Q: What surface does the binder cover on its target, a bacterial DUF695 domain-containing protein? These are the starting sequences.

Target: MLGKLFGKKKGEGLKENEVRVVLPEESYTLIEYKQDDLPCIAAVNSGLLGFEHKDVFRWHLSVIIDFEELIDNGMPSEEERAIVDPFCDQLDQEIKAGGNALFLVRETWNKTRRLVWMVYDPEIAHQHLQYIIEHHRHPRPFDYRMEEDTDWEQPEWYLSAIKT

Binder: MRYLIFYKLNGRPAIFMTFADDLDEAVEKFKKLREEIKEEDPDNEVEFLYIADEDGNEPEYEDI

Predicted starting complex, target first:
Amino acid sequence: MLGKLFGKKKGEGLKENEVRVVLPEESYTLIEYKQDDLPCIAAVNSGLLGFEHKDVFRWHLSVIIDFEELIDNGMPSEEERAIVDPFCDQLDQEIKAGGNALFLVRETWNKTRRLVWMVYDPEIAHQHLQYIIEHHRHPRPFDYRMEEDTDWEQPEWYLSAIKT
Amino acid sequence: MRYLIFYKLNGRPAIFMTFADDLDEAVEKFKKLREEIKEEDPDNEVEFLYIADEDGNEPEYEDI
Repeated sequence: MLGKLFGKKKGEGLKENEVRVVLPEESYTLIEYKQDDLPCIAAVNSGLLGFEHKDVFRWHLSVIIDFEELIDNGMPSEEERAIVDPFCDQLDQEIKAGGNALFLVRETWNKTRRLVWMVYDPEIAHQHLQYIIEHHRHPRPFDYRMEEDTDWEQPEWYLSAIKT
Repeated sequence: MRYLIFYKLNGRPAIFMTFADDLDEAVEKFKKLREEIKEEDPDNEVEFLYIADEDGNEPEYEDI
């Protein structure tokens, strides 16, 4: 009973083919701030401002990737970015495939890269991430968590920060 | 080794995946995550449900 957190999607015509949702074009707003006295640099998808179908994408997915080679203040070296950035770019395209997710933010802070999406079908995203793990198709260790967030409470901080 | 930890955040379903050498380490990582969630908002309620390892076992752990 408790092992079926994502559930089988039965009889939900809205999720399959009965409503066509036009996905917003991505655009990026850079924000820079301090968190725990360390620099944080985030690129936030401003295309989500005014997106009217947030209730379709109910799952907050975050992936946190550990950097290996650092320079000052927890930031990655150029060589480390050359390894991690292509993986991030490919993962983003794969998570978004078929319109299953909306990219929210890419954030660099304290020895990590954090990627966040709002997801339609959490099982699709979860299975893809498990495939990556099973086949060792990641250059660095990472964690992920996925949480139902139908009210978009977690994205709100980023979206409010870029509104003006 | 890959671990999946299933929990609820404010009554809503959630999952945490992490790599750990053993079950004790995986649980410690979840406890750290729970502390971080509570630091963001002390009113957050985190309810542990179960753990699944990469072999599909659901080991029991008494002190989560």

A: It covers an exposed strand, target residues Phe142 to Glu148, which pairs with the binder's second strand through backbone hydrogen bonds. Nearby lie the target's N-terminal helix and a helix bearing His126, Gln130 and Ile133. All structures here are modelled, and every binding outcome is a prediction, not a measurement.

Q: What is the predicted effect of Y7I on binding?

A: Decline, and a large one. Tyr7, on the binder's first strand, rests against target Glu147 and hydrogen-bonds to it. Isoleucine has neither the hydroxyl nor the reach, which may explain why the model finds no reliable placement for this design.

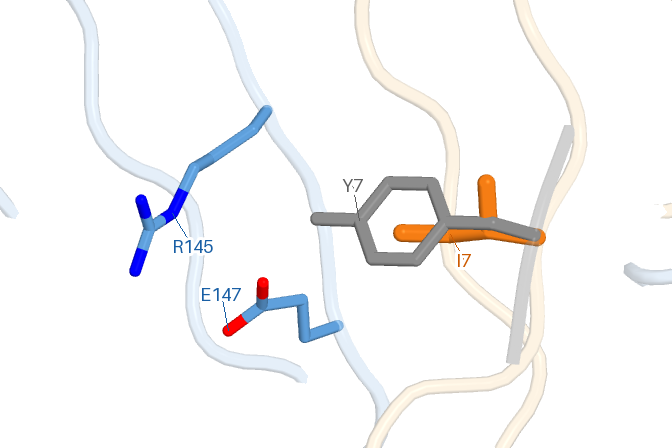
Y7I laid onto the earlier pose near target Arg145 and Glu147, with the old side chain gray, the new one orange and target residues blue. The close-ups each come from a single predicted structure, whose polar contacts are dashed; the text goes by what most predictions agree on, which may be fewer bonds.

Q: Does E39K improve affinity?

A: Yes, predicted affinity improves, and this becomes the working design. Position 39, in the binder's helix, makes no steady target contact as either residue. The target is rich in acidic residues, so reversing a negative charge may help from a distance.

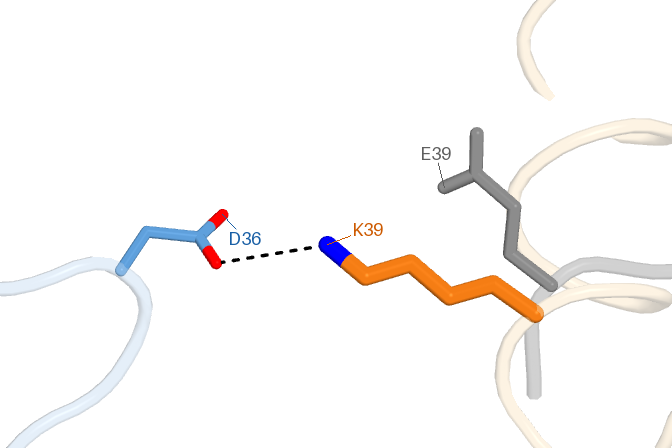
E39K with target Asp36.

Q: What would you expect I15L and D41Q together to do?

A: Probably strengthen binding, and both carry forward. On the binder's pairing strand, Leu15 keeps the backbone bond to target Met146 and the contact with target Phe6, but trades packing on Met146 for His126. Loop position 41 loses a negative charge and has no steady contact before or after. Either mutation could be responsible.

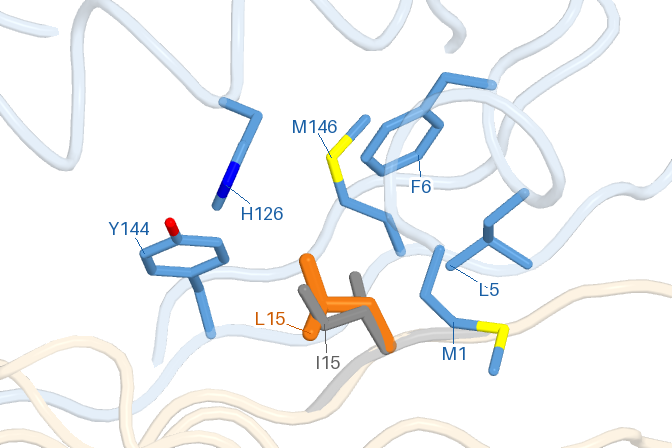
I15L with target Leu5, Phe6, His126, Tyr144 and Met146.

Q: Is the M17S design stronger or weaker than the working design?

A: Weaker, by prediction. Binder Met17, on the pairing strand, spreads across target Ile133, Phe142, Asp143 and Tyr144. Serine keeps only Tyr144, backbone bond included, probably leaving a greasy patch underfilled. Binder Arg2 also leaves target Gln130 for the backbone of Phe142, while binder Phe19 loses its packing on Phe142 and gains a backbone bond with Asp143.

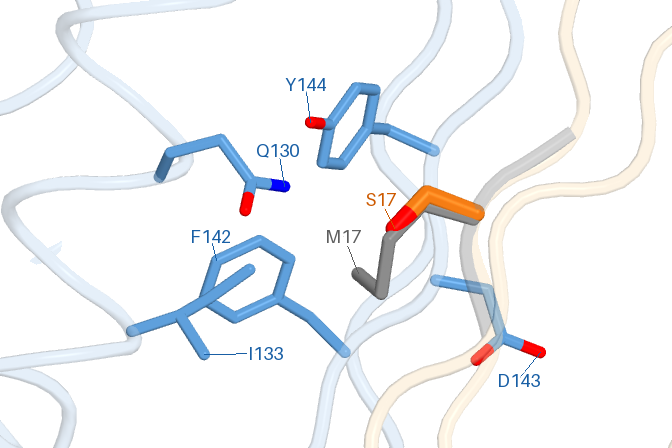
M17S with target Gln130, Ile133, Phe142, Asp143 and Tyr144.

Q: True or false: L4I with R12N binds about as well as the working design.

A: False; it is predicted to bind far worse. On the binder's first strand, Leu4 lies against target His126, which isoleucine only grazes. On the second, Arg12 rests on target Glu148 and forms a salt bridge with Glu153; the shorter, neutral asparagine loses the bridge and hardly reaches Glu148. Binder Leu15 gains some packing, but either loss could outweigh that.

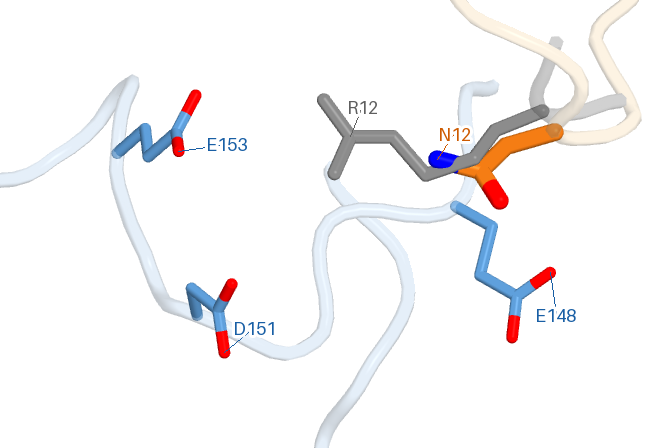
R12N with target Glu148, Asp151 and Glu153.

Q: A verdict on the predicted effect of A14I?

A: Decline, a steep one, with no dependable binding arrangement. Binder Ala14 sits on the pairing strand against target Glu147, between two residues that bond to the target's backbone. A bulky branched side chain probably keeps the strands from closing.

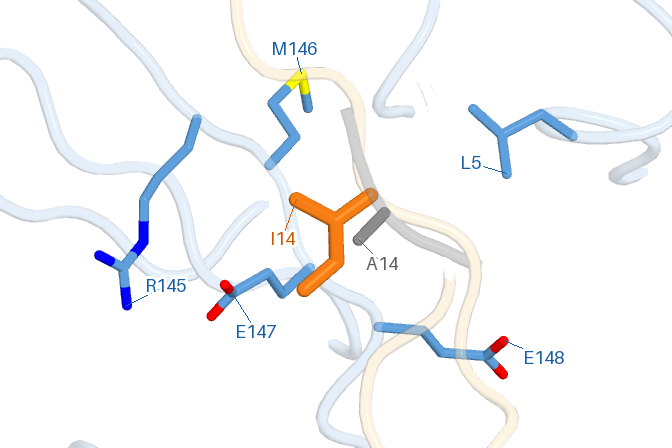
A14I laid onto the earlier pose near target Leu5 and Arg145 to Glu148.

Q: Is affinity any higher with E40K?

A: Yes, predicted affinity rises, and the mutation joins the working design. Neither glutamate nor lysine at this binder helix position steadily touches the target. As at position 39, a less negative binder may suit the acidic target.

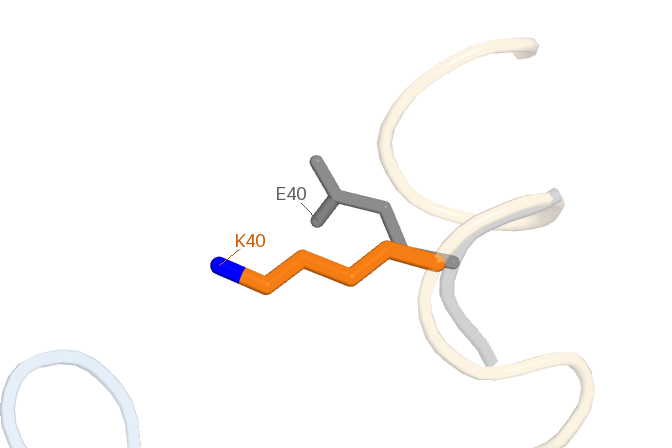
E40K, with no target residue close enough to draw.

Q: What should N44F do to binding, if anything?

A: Probably nothing, so it is not kept. Asn44, in a binder loop, has no steady partner, whereas phenylalanine reaches target Glu153 and Gln154. Other contacts appear too, but binder Leu15, Met17 and Phe19 lose target His126, Phe142 and His138, respectively. The gains and losses may cancel.

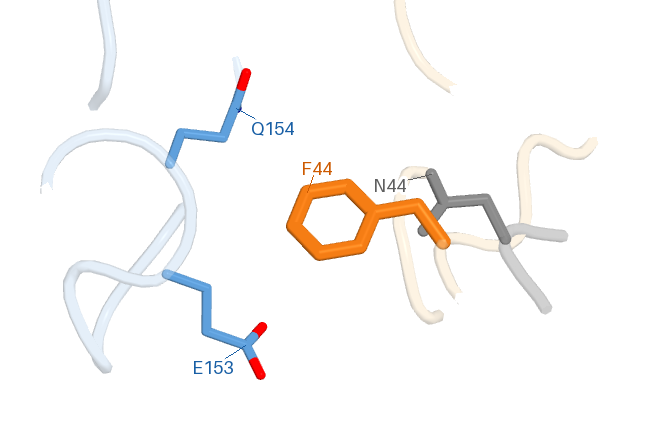
N44F with target Glu153 and Gln154.

Q: Is the design with A14M and E58Q stronger or weaker?

A: Far weaker in the prediction, and it cannot be placed with confidence. Binder Glu58, in a loop, only brushes target Met1, while Ala14 fits against Glu147. Given A14I, crowding at position 14 is the likelier cause, though this design does not separate the two mutations.

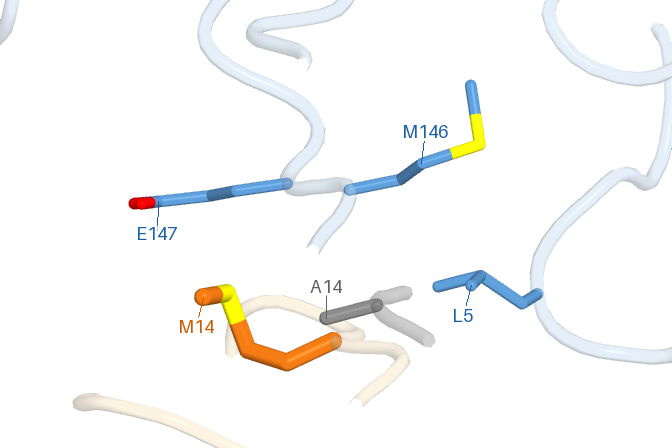
A14M with target Leu5, Met146 and Glu147.

Q: R12K and the working design bind about equally: true or false?

A: True, as predicted, and arginine stays. Lysine still lies against target Glu148 but loses the salt bridge, which in the working design is with Asp151. That particular bridge seems dispensable when a long, positive side chain remains.

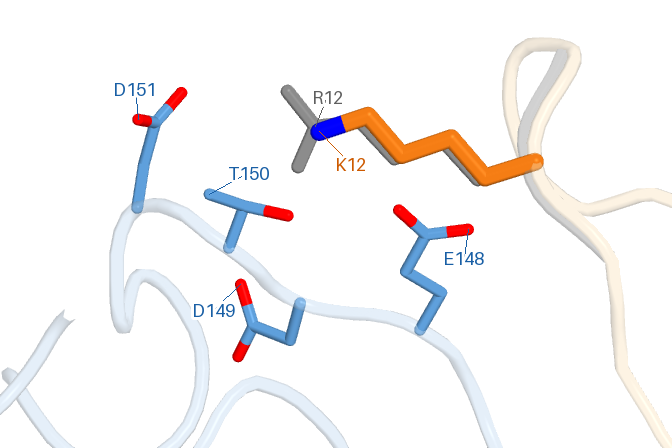
R12K with target Glu148, Asp149, Thr150 and Asp151.

Q: What is predicted for M17S on the present working design?

A: Decline. Serine again keeps target Tyr144 but gives up Ile133, Phe142 and Asp143, and binder Arg2 and Phe19 shift as before. A new salt bridge from binder Lys29 to target Asp143 apparently cannot make up the loss.

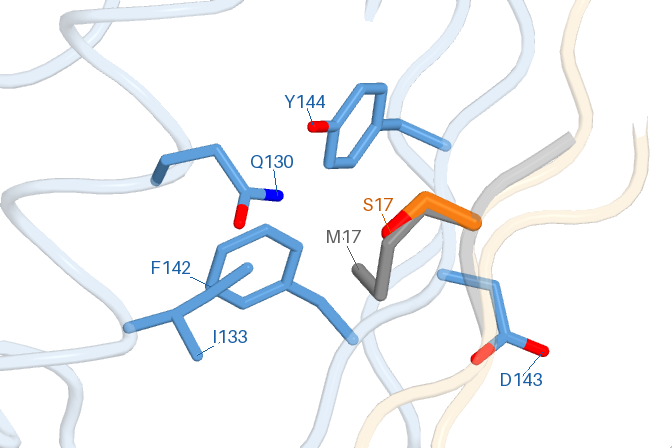
M17S with target Gln130, Ile133, Phe142, Asp143 and Tyr144.

Q: Does F6Y raise affinity?

A: No, predicted affinity is steady, and phenylalanine stays. The binder's Phe6, on its first strand, touches target Leu2 and Leu5. Tyrosine keeps only Leu5, suggesting that the Leu2 contact contributes little.

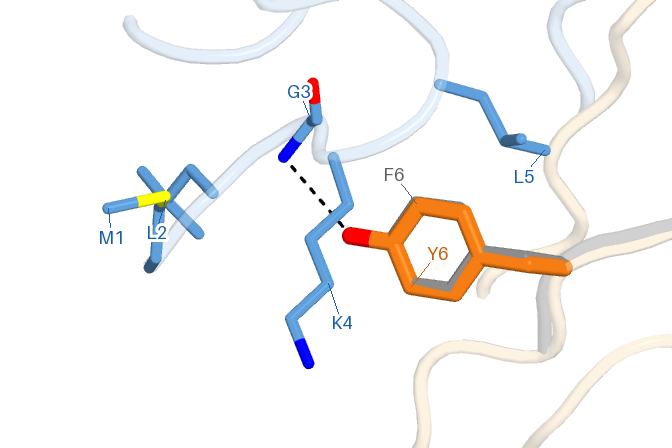
F6Y with target Met1 to Leu5.

Q: What would you expect from E58Y?

A: Probably no change in binding, and it is set aside. The binder's loop glutamate only skims target Met1, and tyrosine finds no steady partner. Removing a negative charge thus does not help everywhere.

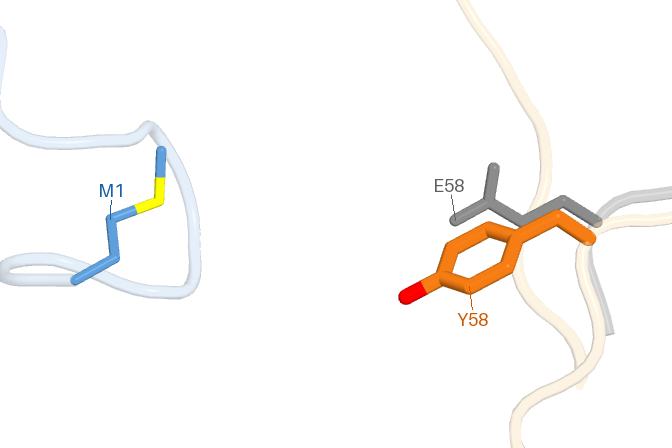
E58Y with target Met1.

Q: Is R2N with M17S stronger or weaker than the working design?

A: Neither; it is predicted about on par and is not adopted. Binder Ser17 again holds only target Tyr144. However, Asn2 on the binder's first strand keeps the hydrogen bond to target Gln130, which Arg2 loses with M17S alone, and adds packing on Ile133. Since M17S alone is predicted weaker, R2N appears to compensate, perhaps through those contacts.

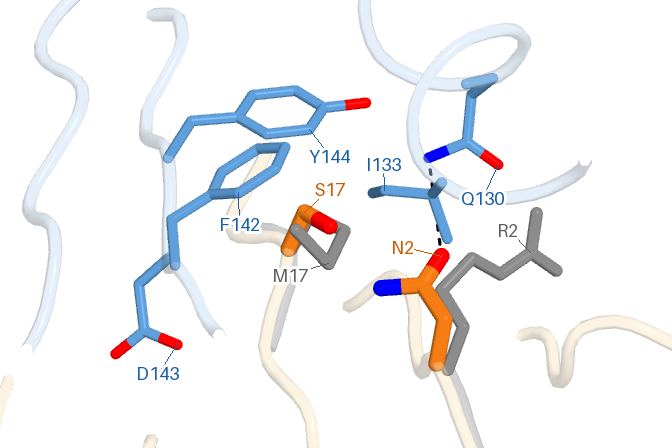
M17S and R2N with target Gln130, Ile133, Phe142, Asp143 and Tyr144.

Q: True or false: F6H leaves binding about the same.

A: True, by prediction, so the working design stands. Like tyrosine, histidine at binder position 6 keeps target Leu5 and loses Leu2. A more polar ring seems to serve equally well.

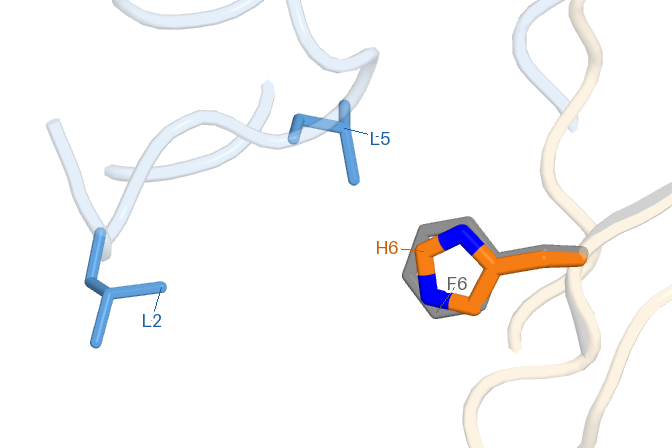
F6H with target Leu2 and Leu5.

Q: A verdict on the predicted effect of K31R?

A: None, and lysine stays. This binder helix position keeps its positive charge and has no steady target contact either way.

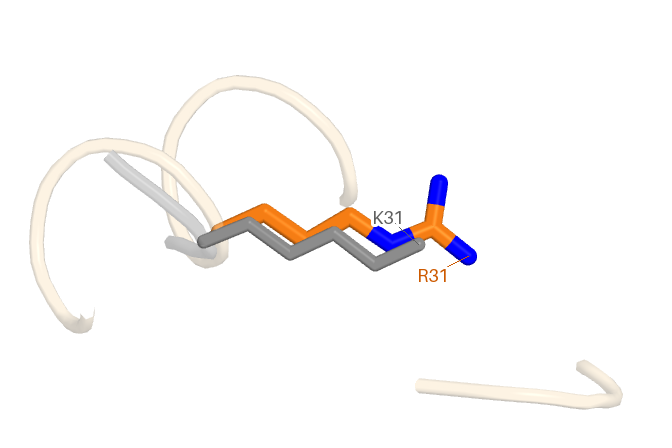
K31R, with no target residue close enough to draw.

Q: Which design is best overall?

A: The one carrying I15L, E39K, E40K and D41Q. It is predicted to bind far better than the start, with a confidently modelled interface.

Final binder: MRYLIFYKLNGRPALFMTFADDLDEAVEKFKKLREEIKKKQPDNEVEFLYIADEDGNEPEYEDI

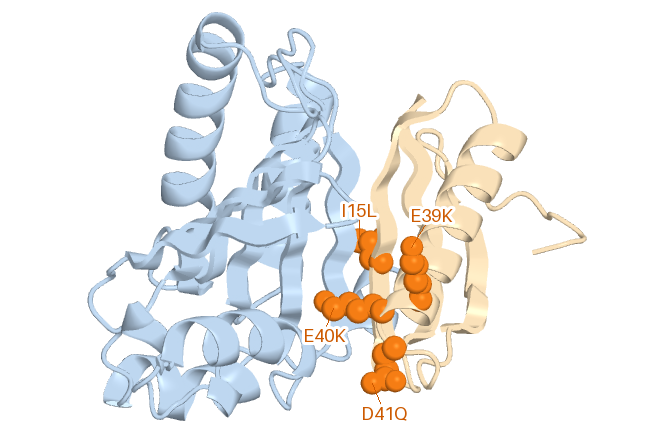
The final complex, with the target pale blue, the binder pale orange and side chains that differ from the start as orange spheres.

Q: What does this target want from a binder?

A: The predictions favor a paired strand, with binder positions 13, 15 and 17 bonding to the backbone of target Glu148, Met146 and Tyr144. Along it, they favor a long positive residue at 12, a small one at 14, and hydrophobic side chains at 15 and 17, with Phe19 beside target Ile133, His138 and Phe142.

On the binder's first strand, they favor Tyr7 against target Glu147 and a hydrogen-bonding partner for target Gln130 at position 2, while position 6 accepts several rings. Outside the contact surface, they favor lysine over glutamate at 39 and 40. They argue against bulk at 14, isoleucine at 7, L4I combined with R12N, and serine at 17 without a compensating mutation.